Side-chain variants of a minibinder against an IS200/IS605 family transposase

The binder covered a surface formed by several strands, their adjoining loops and a helical region of an IS200/IS605 family transposase from Bacteroidota. It had 67 residues and met this surface mainly through its second helix. All structures and binding changes came from a computational model of the interface, and none was measured.

Target sequence: MAYLKIWIHAVWGTKNRQPILKPPILNTICTHIAGNAKDKGIYIDRINGHDDHVHVLMLLKADLSIAKQIQLLKGESAYWANKNNLINGVFEWSAQYFAASVSNDKVNLVRNYIDRQQTHHQRRTFQEEYQIFLKGIGYIEGDFS

Starting binder: QHFVIKSPRQMALLMEYLAERAAILQRAEELGEPSEEEREEIERELEDFEMDFLTRLFFVILEEANQ

The predicted pose of the binder on its target:
């Protein structure tokens, strides 16, 4: 028996970034993934996302690789979504994923970040954030010429 | 495959992240002796920008690999 506490923040998207996870689809698929993970003994602390991707905060099982654990979650959820006609058309995840370990002292920060993925206003683009910053300090781009 | 900054779009994301991080740290410096609440807000903001950067970089890399 191993005593393991390895936190993973994982991200994966829909195939071709299709925006198929709009409400209520996102909540439905996230709830299903969490339920299936529990049945497999995979602890998911948080799962949330937006139109074309999900974020998962989970513990790594002692007997699985990260790749296998993510494959189990992605594969079963896509199968379930298609079997239940969750969307009009074929539900597919991208083959790719991103995963990073999370230090224990940052777990709460990651948890709160994931909680905000659908309940807050849309994230601003870099261009929008830059223009808002310039307006806030009274500058208009090009005034320094 | 390694994740290496390889394109102008990827570099622009990194530069955006570094600029935002610097702005957050400058604001924190301007506070002098921040309260515990202000320190927690600064840490949260820094972490949020890092997670946003990594997420956006991941998807840009995927998009460019499919082109």
């Amino acid at each position: 028996m191993a005593y393991l506490k390895i936190w993973i923040h994982a991200v994966w998207g829909t195939k071709n970034r299709q925006p198929i996870l709009k409400p209520p689809i996102l909540n439905t698929i996230c709830t299903h993934i969490a339920g299936n993970a529990k049945d497999k003994g995979i602890y998911i602390d948080r799962i949330n996302g937006h139109d074309d991707h999900v974020h998962v905060l989970m513990l790594l099982k002692a007997d699985l690789s990260i790749a296998k654990q993510i494959q189990l979650l992605k594969g079963e959820s896509a199968y379930w979504a298609n079997k239940n006609n969750l969307i009009n058309g074929v539900f597919e995840w991208s083959a790719q994923y991103f995963a990073a370990s999370v230090s224990n002292d940052k777990v709460n920060l990651v948890r709160n970040y994931i909680d905000r993925q659908q309940t807050h206003h849309q994230r601003r683009t870099f261009q929008e954030e830059y223009q808002i910053f310039l307006k806030g300090i009274g500058y208009i781009e090009g005034d320094f010429s | 495959q390694h994740f290496v900054i390889k394109s102008p779009r990827q570099m622009a994301l990194l530069m955006e992240y570094l600029a935002e991080r610097a702005a957050i740290l400058q604001r924190a410096e301007e506070l002098g002796e921040p309260s515990e609440e202000e320190r927690e807000e600064i840490e949260r903001e820094l972490e949020d920008f890092e997670m946003d950067f990594l997420t956006r970089l991941f998807f840009v890399i995927l998009e460019e690999a499919n082109q």

Each candidate was made from the template, meaning the best design so far. All mutations were in the binder.

1. L to E at position 62 replaced a helix 2 leucine that rested against target Q96. Scoring placed predicted binding above that of the starting design. E62 kept the Q96 contact and added a hydrogen bond to target S94, suggesting that this polar loop suited a polar partner. Contacts also appeared elsewhere, with target H120, F126 and F133. This candidate became the template.

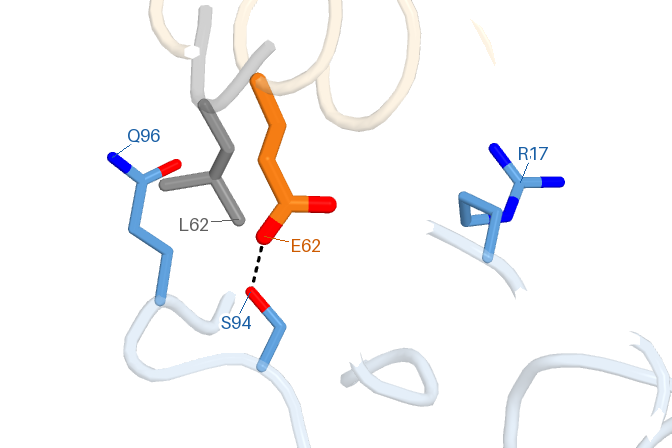
L to E at position 62, with the old side chain in gray, the new one in orange and target R17, S94 and Q96 in blue. These views use one predicted model apiece and draw its polar contacts as dashes; the description keeps to bonds found in a majority of the models.

2. D to S at position 52 changed a helix 2 aspartate that hydrogen-bonded to target Y113 and H120. The candidate was predicted to rank far below the template as a binder. It could not be placed reliably on the target. Serine, shorter and uncharged, probably could not engage both partners.

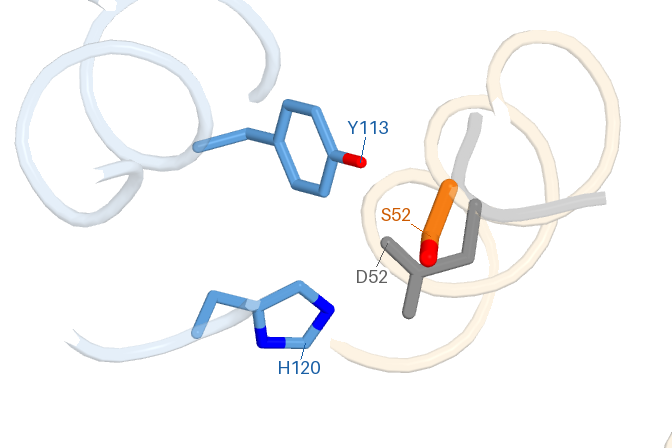
D to S at position 52, overlaid on the template pose beside target Y113 and H120.

3. R to K at position 56 was paired with F to L at position 58, both in helix 2. R56 had formed a salt bridge with target E129, and F58 had lain against target Q96, Y97 and F98. The computed effect on binding was strongly unfavorable, and no dependable complex emerged. Loss of the broad aromatic face was a plausible cause, although the two mutations were not separated.

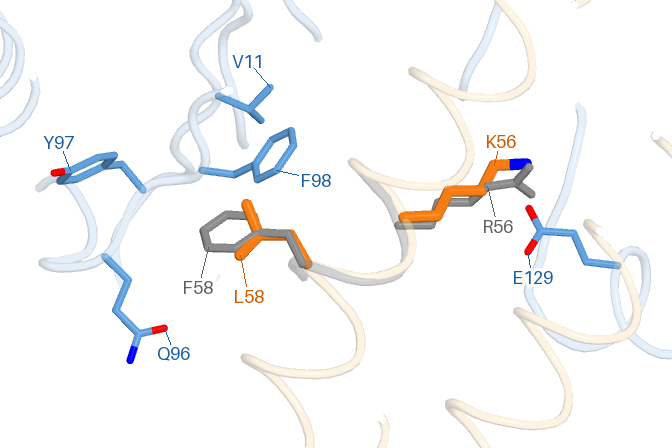
R to K at position 56 and F to L at position 58, overlaid on the template pose near target Q96, Y97, F98 and E129.

4. L to E at position 13 came with E to P at position 43. L13 in helix 1 had grazed target E129, while E43 in helix 2 had touched target L109 near the like-charged D105. Predicted binding scored below the template's. The binder shifted, E13 found no lasting partner, and P43 only brushed L109. Proline may have disturbed the helix, or the new glutamate may have been repelled by E129.

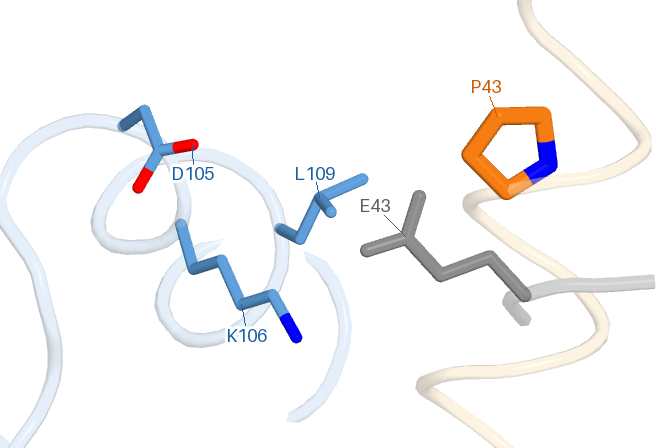
E to P at position 43, with target D105, K106 and L109.

5. E to R at position 43, beside target L109, was combined with F to E at position 59, whose helix 2 ring had nestled among target V11, W12, G13, R17 and H53. With these mutations, the binder was expected to rank far below the template. No trustworthy pose was obtained. Putting a charge into the ring's site was probably costly, though a contribution from position 43 could not be excluded.

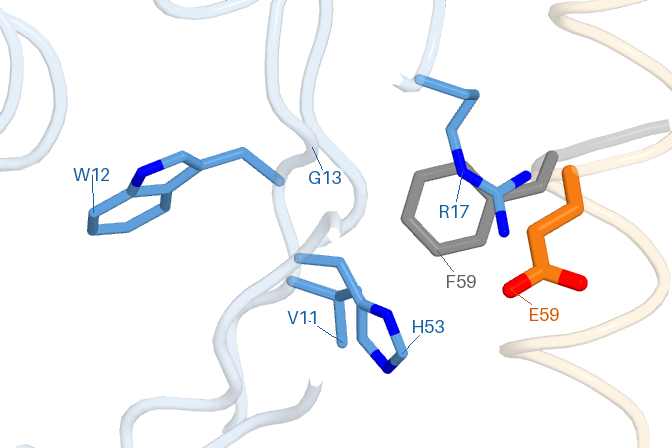
F to E at position 59, overlaid on the template pose among target V11, W12, G13, R17 and H53.

6. E to Q at position 62 removed the charge from the side chain contacting target S94 and Q96. The modelled effect on binding was unfavorable. Q62 kept both contacts, including the hydrogen bond, but the binder moved and helix 1 lost contacts with target R124, F126 and F133. The hydrogen bond alone therefore seemed insufficient to explain glutamate's advantage.

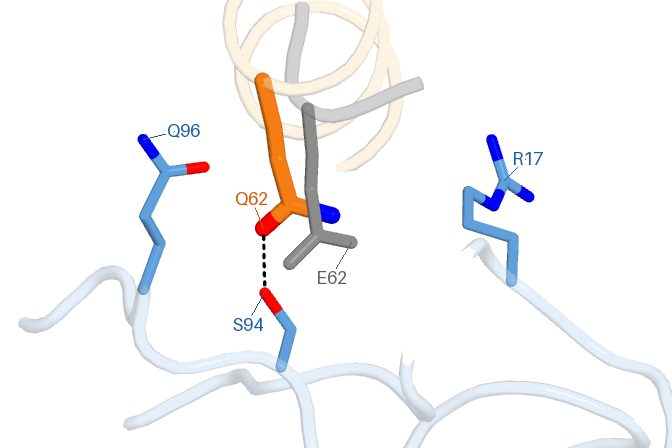
E to Q at position 62, with target R17, S94 and Q96.

7. M to F at position 51 replaced a helix 2 methionine lying against target H9, V110 and Y113. Scoring put the candidate below the template in predicted binding. F51 retained V110 and Y113 but not H9, and the shifted binder lost contacts with target F126 and F133. The rigid ring probably fitted this space less easily than a flexible chain.

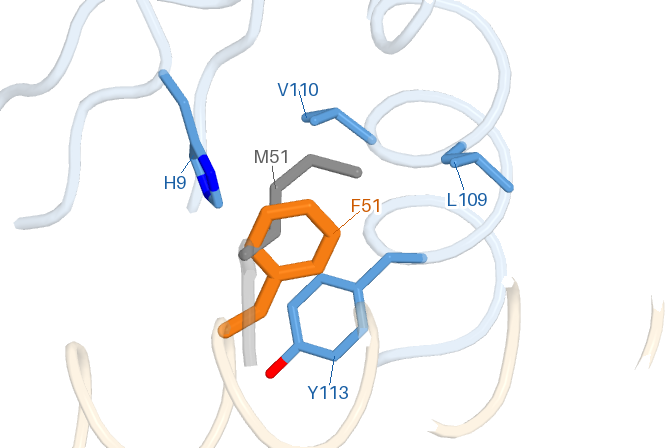
M to F at position 51, with target H9, L109, V110 and Y113.

8. R to E at position 9, in helix 1, accompanied E to S at position 43. The old residues had touched target F126 and L109, respectively. The candidate was predicted to be a weaker binder than the template. E9 had no stable contact, S43 scarcely reached L109, and salt bridges to target R124 and E129 disappeared. Reduced packing at either position could have been responsible.

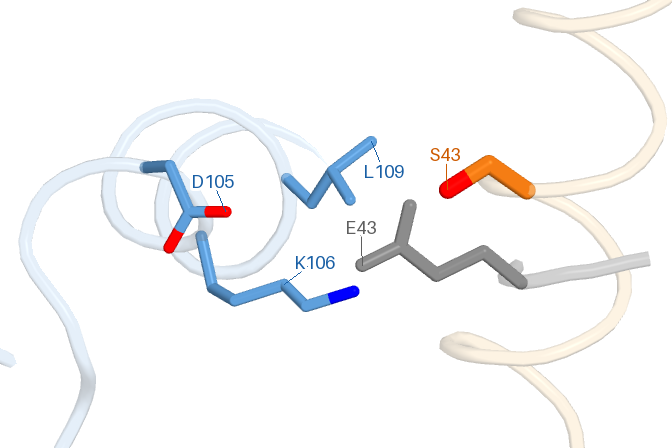
E to S at position 43, with target D105, K106 and L109.

9. E to T at position 62 shortened the residue that hydrogen-bonded to target S94 and touched Q96. The prediction for binding was unfavorable. T62 kept only the Q96 contact, the pose changed, and binder E16 lost its salt bridge to target R124. Taken with leucine and glutamine, this suggested that both reach and negative charge mattered here.

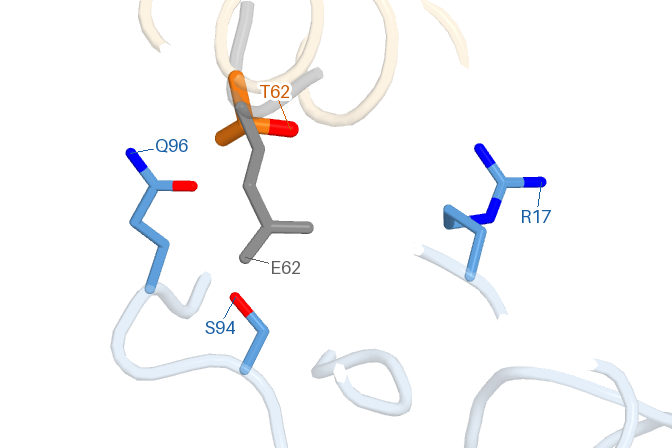
E to T at position 62, with target R17, S94 and Q96.

10. E to W at position 47 was made together with M to I at position 51. E47 in helix 2 had formed a salt bridge with target K106 and touched L109, while M51 had met target H9, V110 and Y113. Computed binding was about level with the template, which was retained. W47 lay against K106, L109 and V110, I51 kept V110 and Y113, and binder E43 took over the K106 salt bridge. Gains and losses may have cancelled.

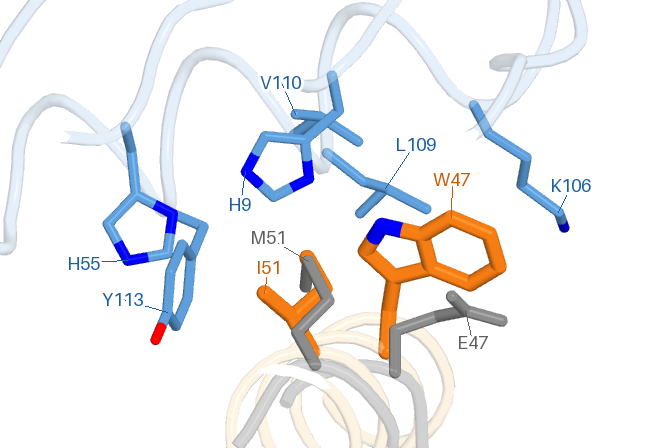
E to W at position 47 and M to I at position 51, with target H9, K106, L109, V110 and Y113.

11. M to E at position 15, in helix 1, was paired with L to A at position 54, in helix 2. The old side chains had rested on target F133 and F98, respectively. The resulting binder was expected to rank below the template. E15 made no persistent contact, A54 still touched F98, and the pose shifted, losing contacts with target R124 and F126. Both mutations reduced hydrophobic surface beside an aromatic ring, so either might have contributed.

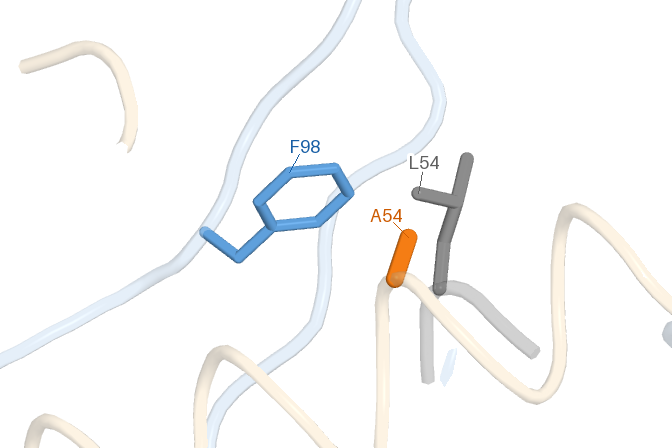
L to A at position 54, with target F98.

12. R to Q at position 44 changed a helix 2 arginine that touched target L109 and sat near target R116. The computed effect on binding was strongly favorable. Q44 packed against L109 and target N112, hydrogen-bonding to N112 and to the L109 backbone. The neutral amide probably relieved repulsion between the arginines while supplying well-placed polar contacts. This candidate became the template.

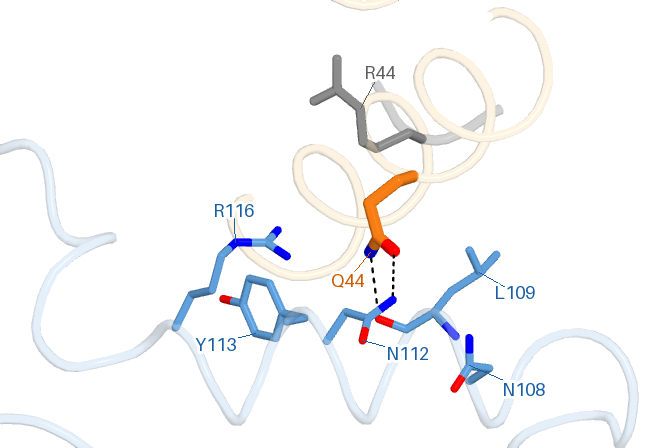
R to Q at position 44, with target L109, N112 and R116.

13. E to L at position 47 removed the glutamate that paired with target K106 and touched L109. Scoring left predicted binding about level, and the template was kept. L47 lay against target L109 and V110, while binder M51 lost its V110 contact. Hydrophobic packing apparently made up for the salt bridge.

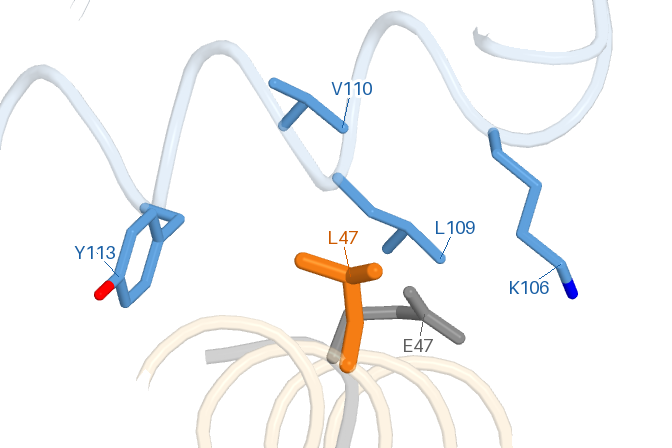
E to L at position 47, with target K106, L109, V110 and Y113.

14. R to D at position 56 reversed the charge of the residue paired with target E129. The binder was predicted to rank alongside the template, which stayed in place. D56 had no regular target partner, suggesting that the salt bridge had contributed little and that position 58 was the likelier source of the loss in candidate 3.

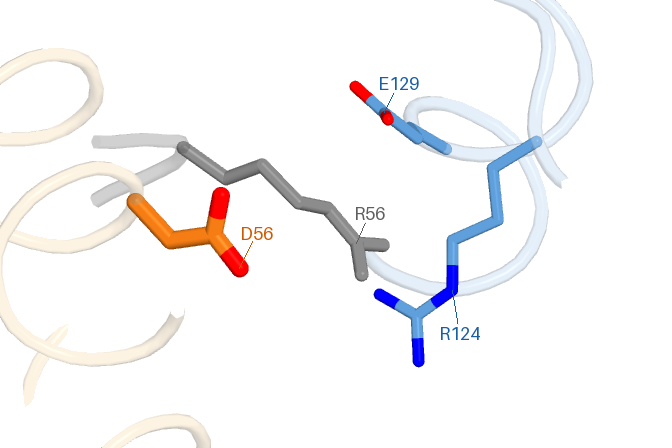
R to D at position 56, with target R124 and E129.

15. M to F at position 11 replaced a helix 1 methionine touching target F144. The modelled effect on binding was neutral, and the mutation was not carried forward. F11 made no sustained contact, so the original interaction near the target's C terminus was probably dispensable.

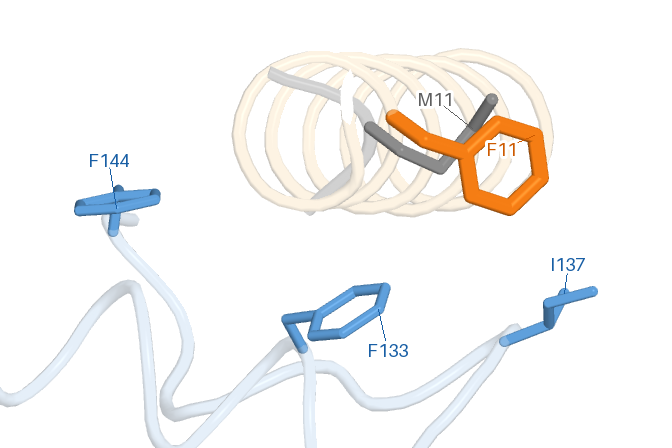
M to F at position 11, with target F133, I137 and F144.

16. R to F at position 9 came with F to V at position 58. R9 had no stable partner in this template, whereas F58 lay against target Q96, Y97 and F98. Predicted binding fell far below the template's, with no reliable placement on the target. As in candidate 3, shrinking F58 was the likely cause, but again a second mutation prevented a firm assignment.

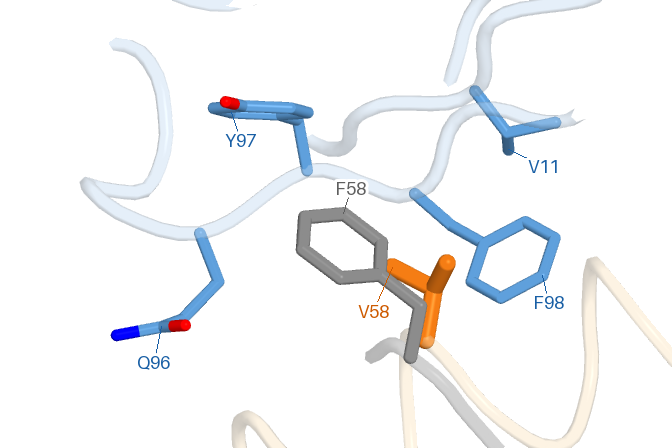
F to V at position 58, with target V11, Q96, Y97 and F98.

17. E to I at position 20 and R to E at position 27 changed two helix 1 residues without lasting target contacts. With both, the binder was expected to rank above the template. I20 packed against target F126, Q127 and Y130, while E27 skimmed target Y130, L134 and Y139. The pose shifted, bringing binder E16 and Y17 onto F126 and binder I24 onto Y130. Better coverage of this aromatic patch probably helped, though neither mutation was tested alone. The pair entered the template.

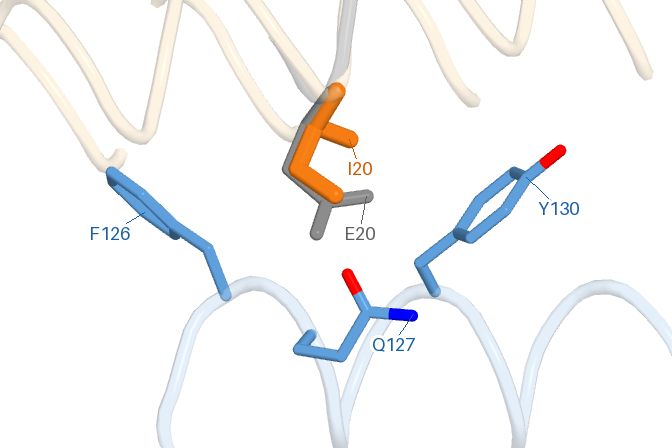
E to I at position 20, with the earlier binder overlaid on the new pose beside target F126, Q127 and Y130.

18. D to L at position 48 replaced a helix 2 aspartate that touched target Y113 and formed a salt bridge with target R116. The prediction for binding was strongly unfavorable. L48 contacted target L109 and Y113, but the salt bridge and both hydrogen bonds from binder Q44 were gone. The aspartate appeared to support a polar network that leucine packing could not replace.

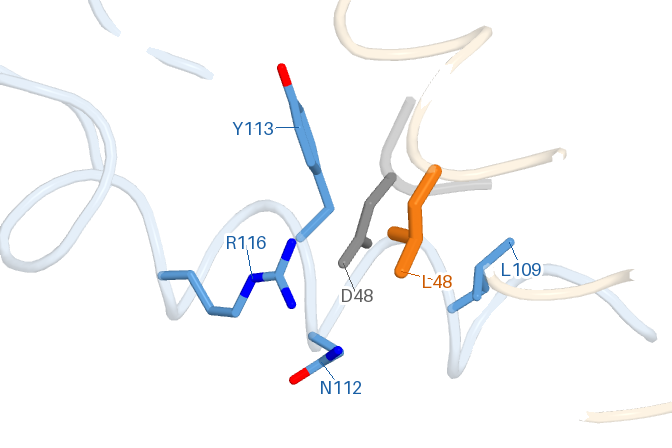
D to L at position 48, with target L109, N112, Y113 and R116.

19. F to L at position 53 removed a helix 2 ring resting on target F126. Scoring placed predicted binding about level with the template, which was retained. L53 still reached F126, and binder E16 gained a contact with target T125. A smaller hydrophobic side chain seemed sufficient here.

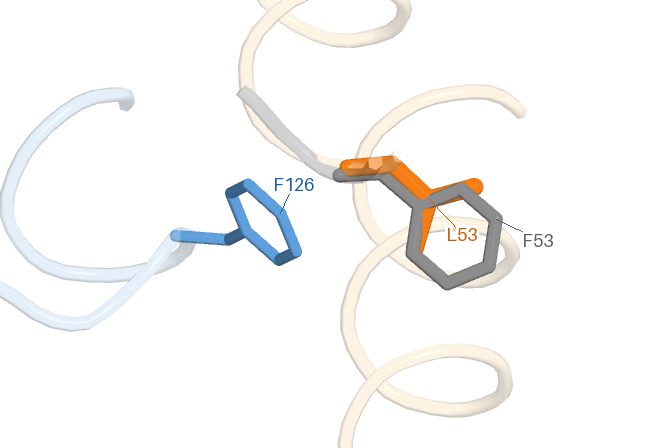
F to L at position 53, with target F126.

The best design was candidate 17, which ranked far above the start in predicted binding. It carried E to I at position 20, R to E at position 27, R to Q at position 44 and L to E at position 62.

Final binder: QHFVIKSPRQMALLMEYLAIRAAILQEAEELGEPSEEEREEIEQELEDFEMDFLTRLFFVIEEEANQ

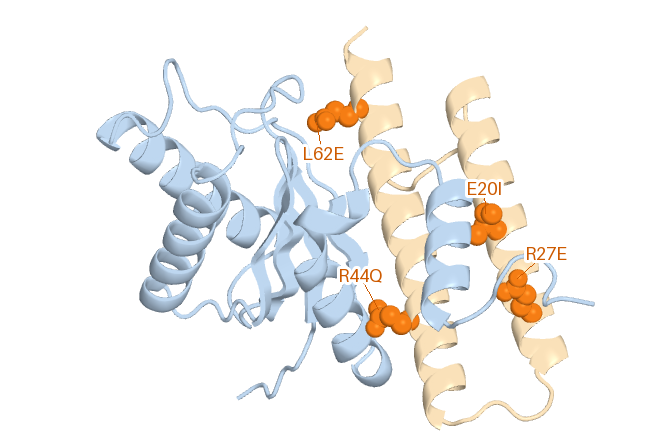
The final complex, with the target in pale blue, the binder in pale orange and side chains that differ from the start as orange spheres.

For this target, the predictions favored precisely placed polar groups along binder helix 2: a neutral amide at 44 for target L109 and N112, aspartate at 48 for target R116, aspartate at 52 for target Y113 and H120, and glutamate at 62 for target S94. Among these, they preferred methionine to phenylalanine at 51. Paired mutations also supported keeping aromatic rings at 58 and 59 over the target's strands and loops, and placing a hydrophobic residue at 20, tested alongside E27, against target F126 and Y130.

Binder positions 11, 47, 53 and 56 tolerated the single substitutions tried. The predictions argued against arginine at 44 near target R116, removing the acids at 48, 52 or 62 and, less certainly, shrinking F58, putting a charge at 59 or introducing proline into helix 2.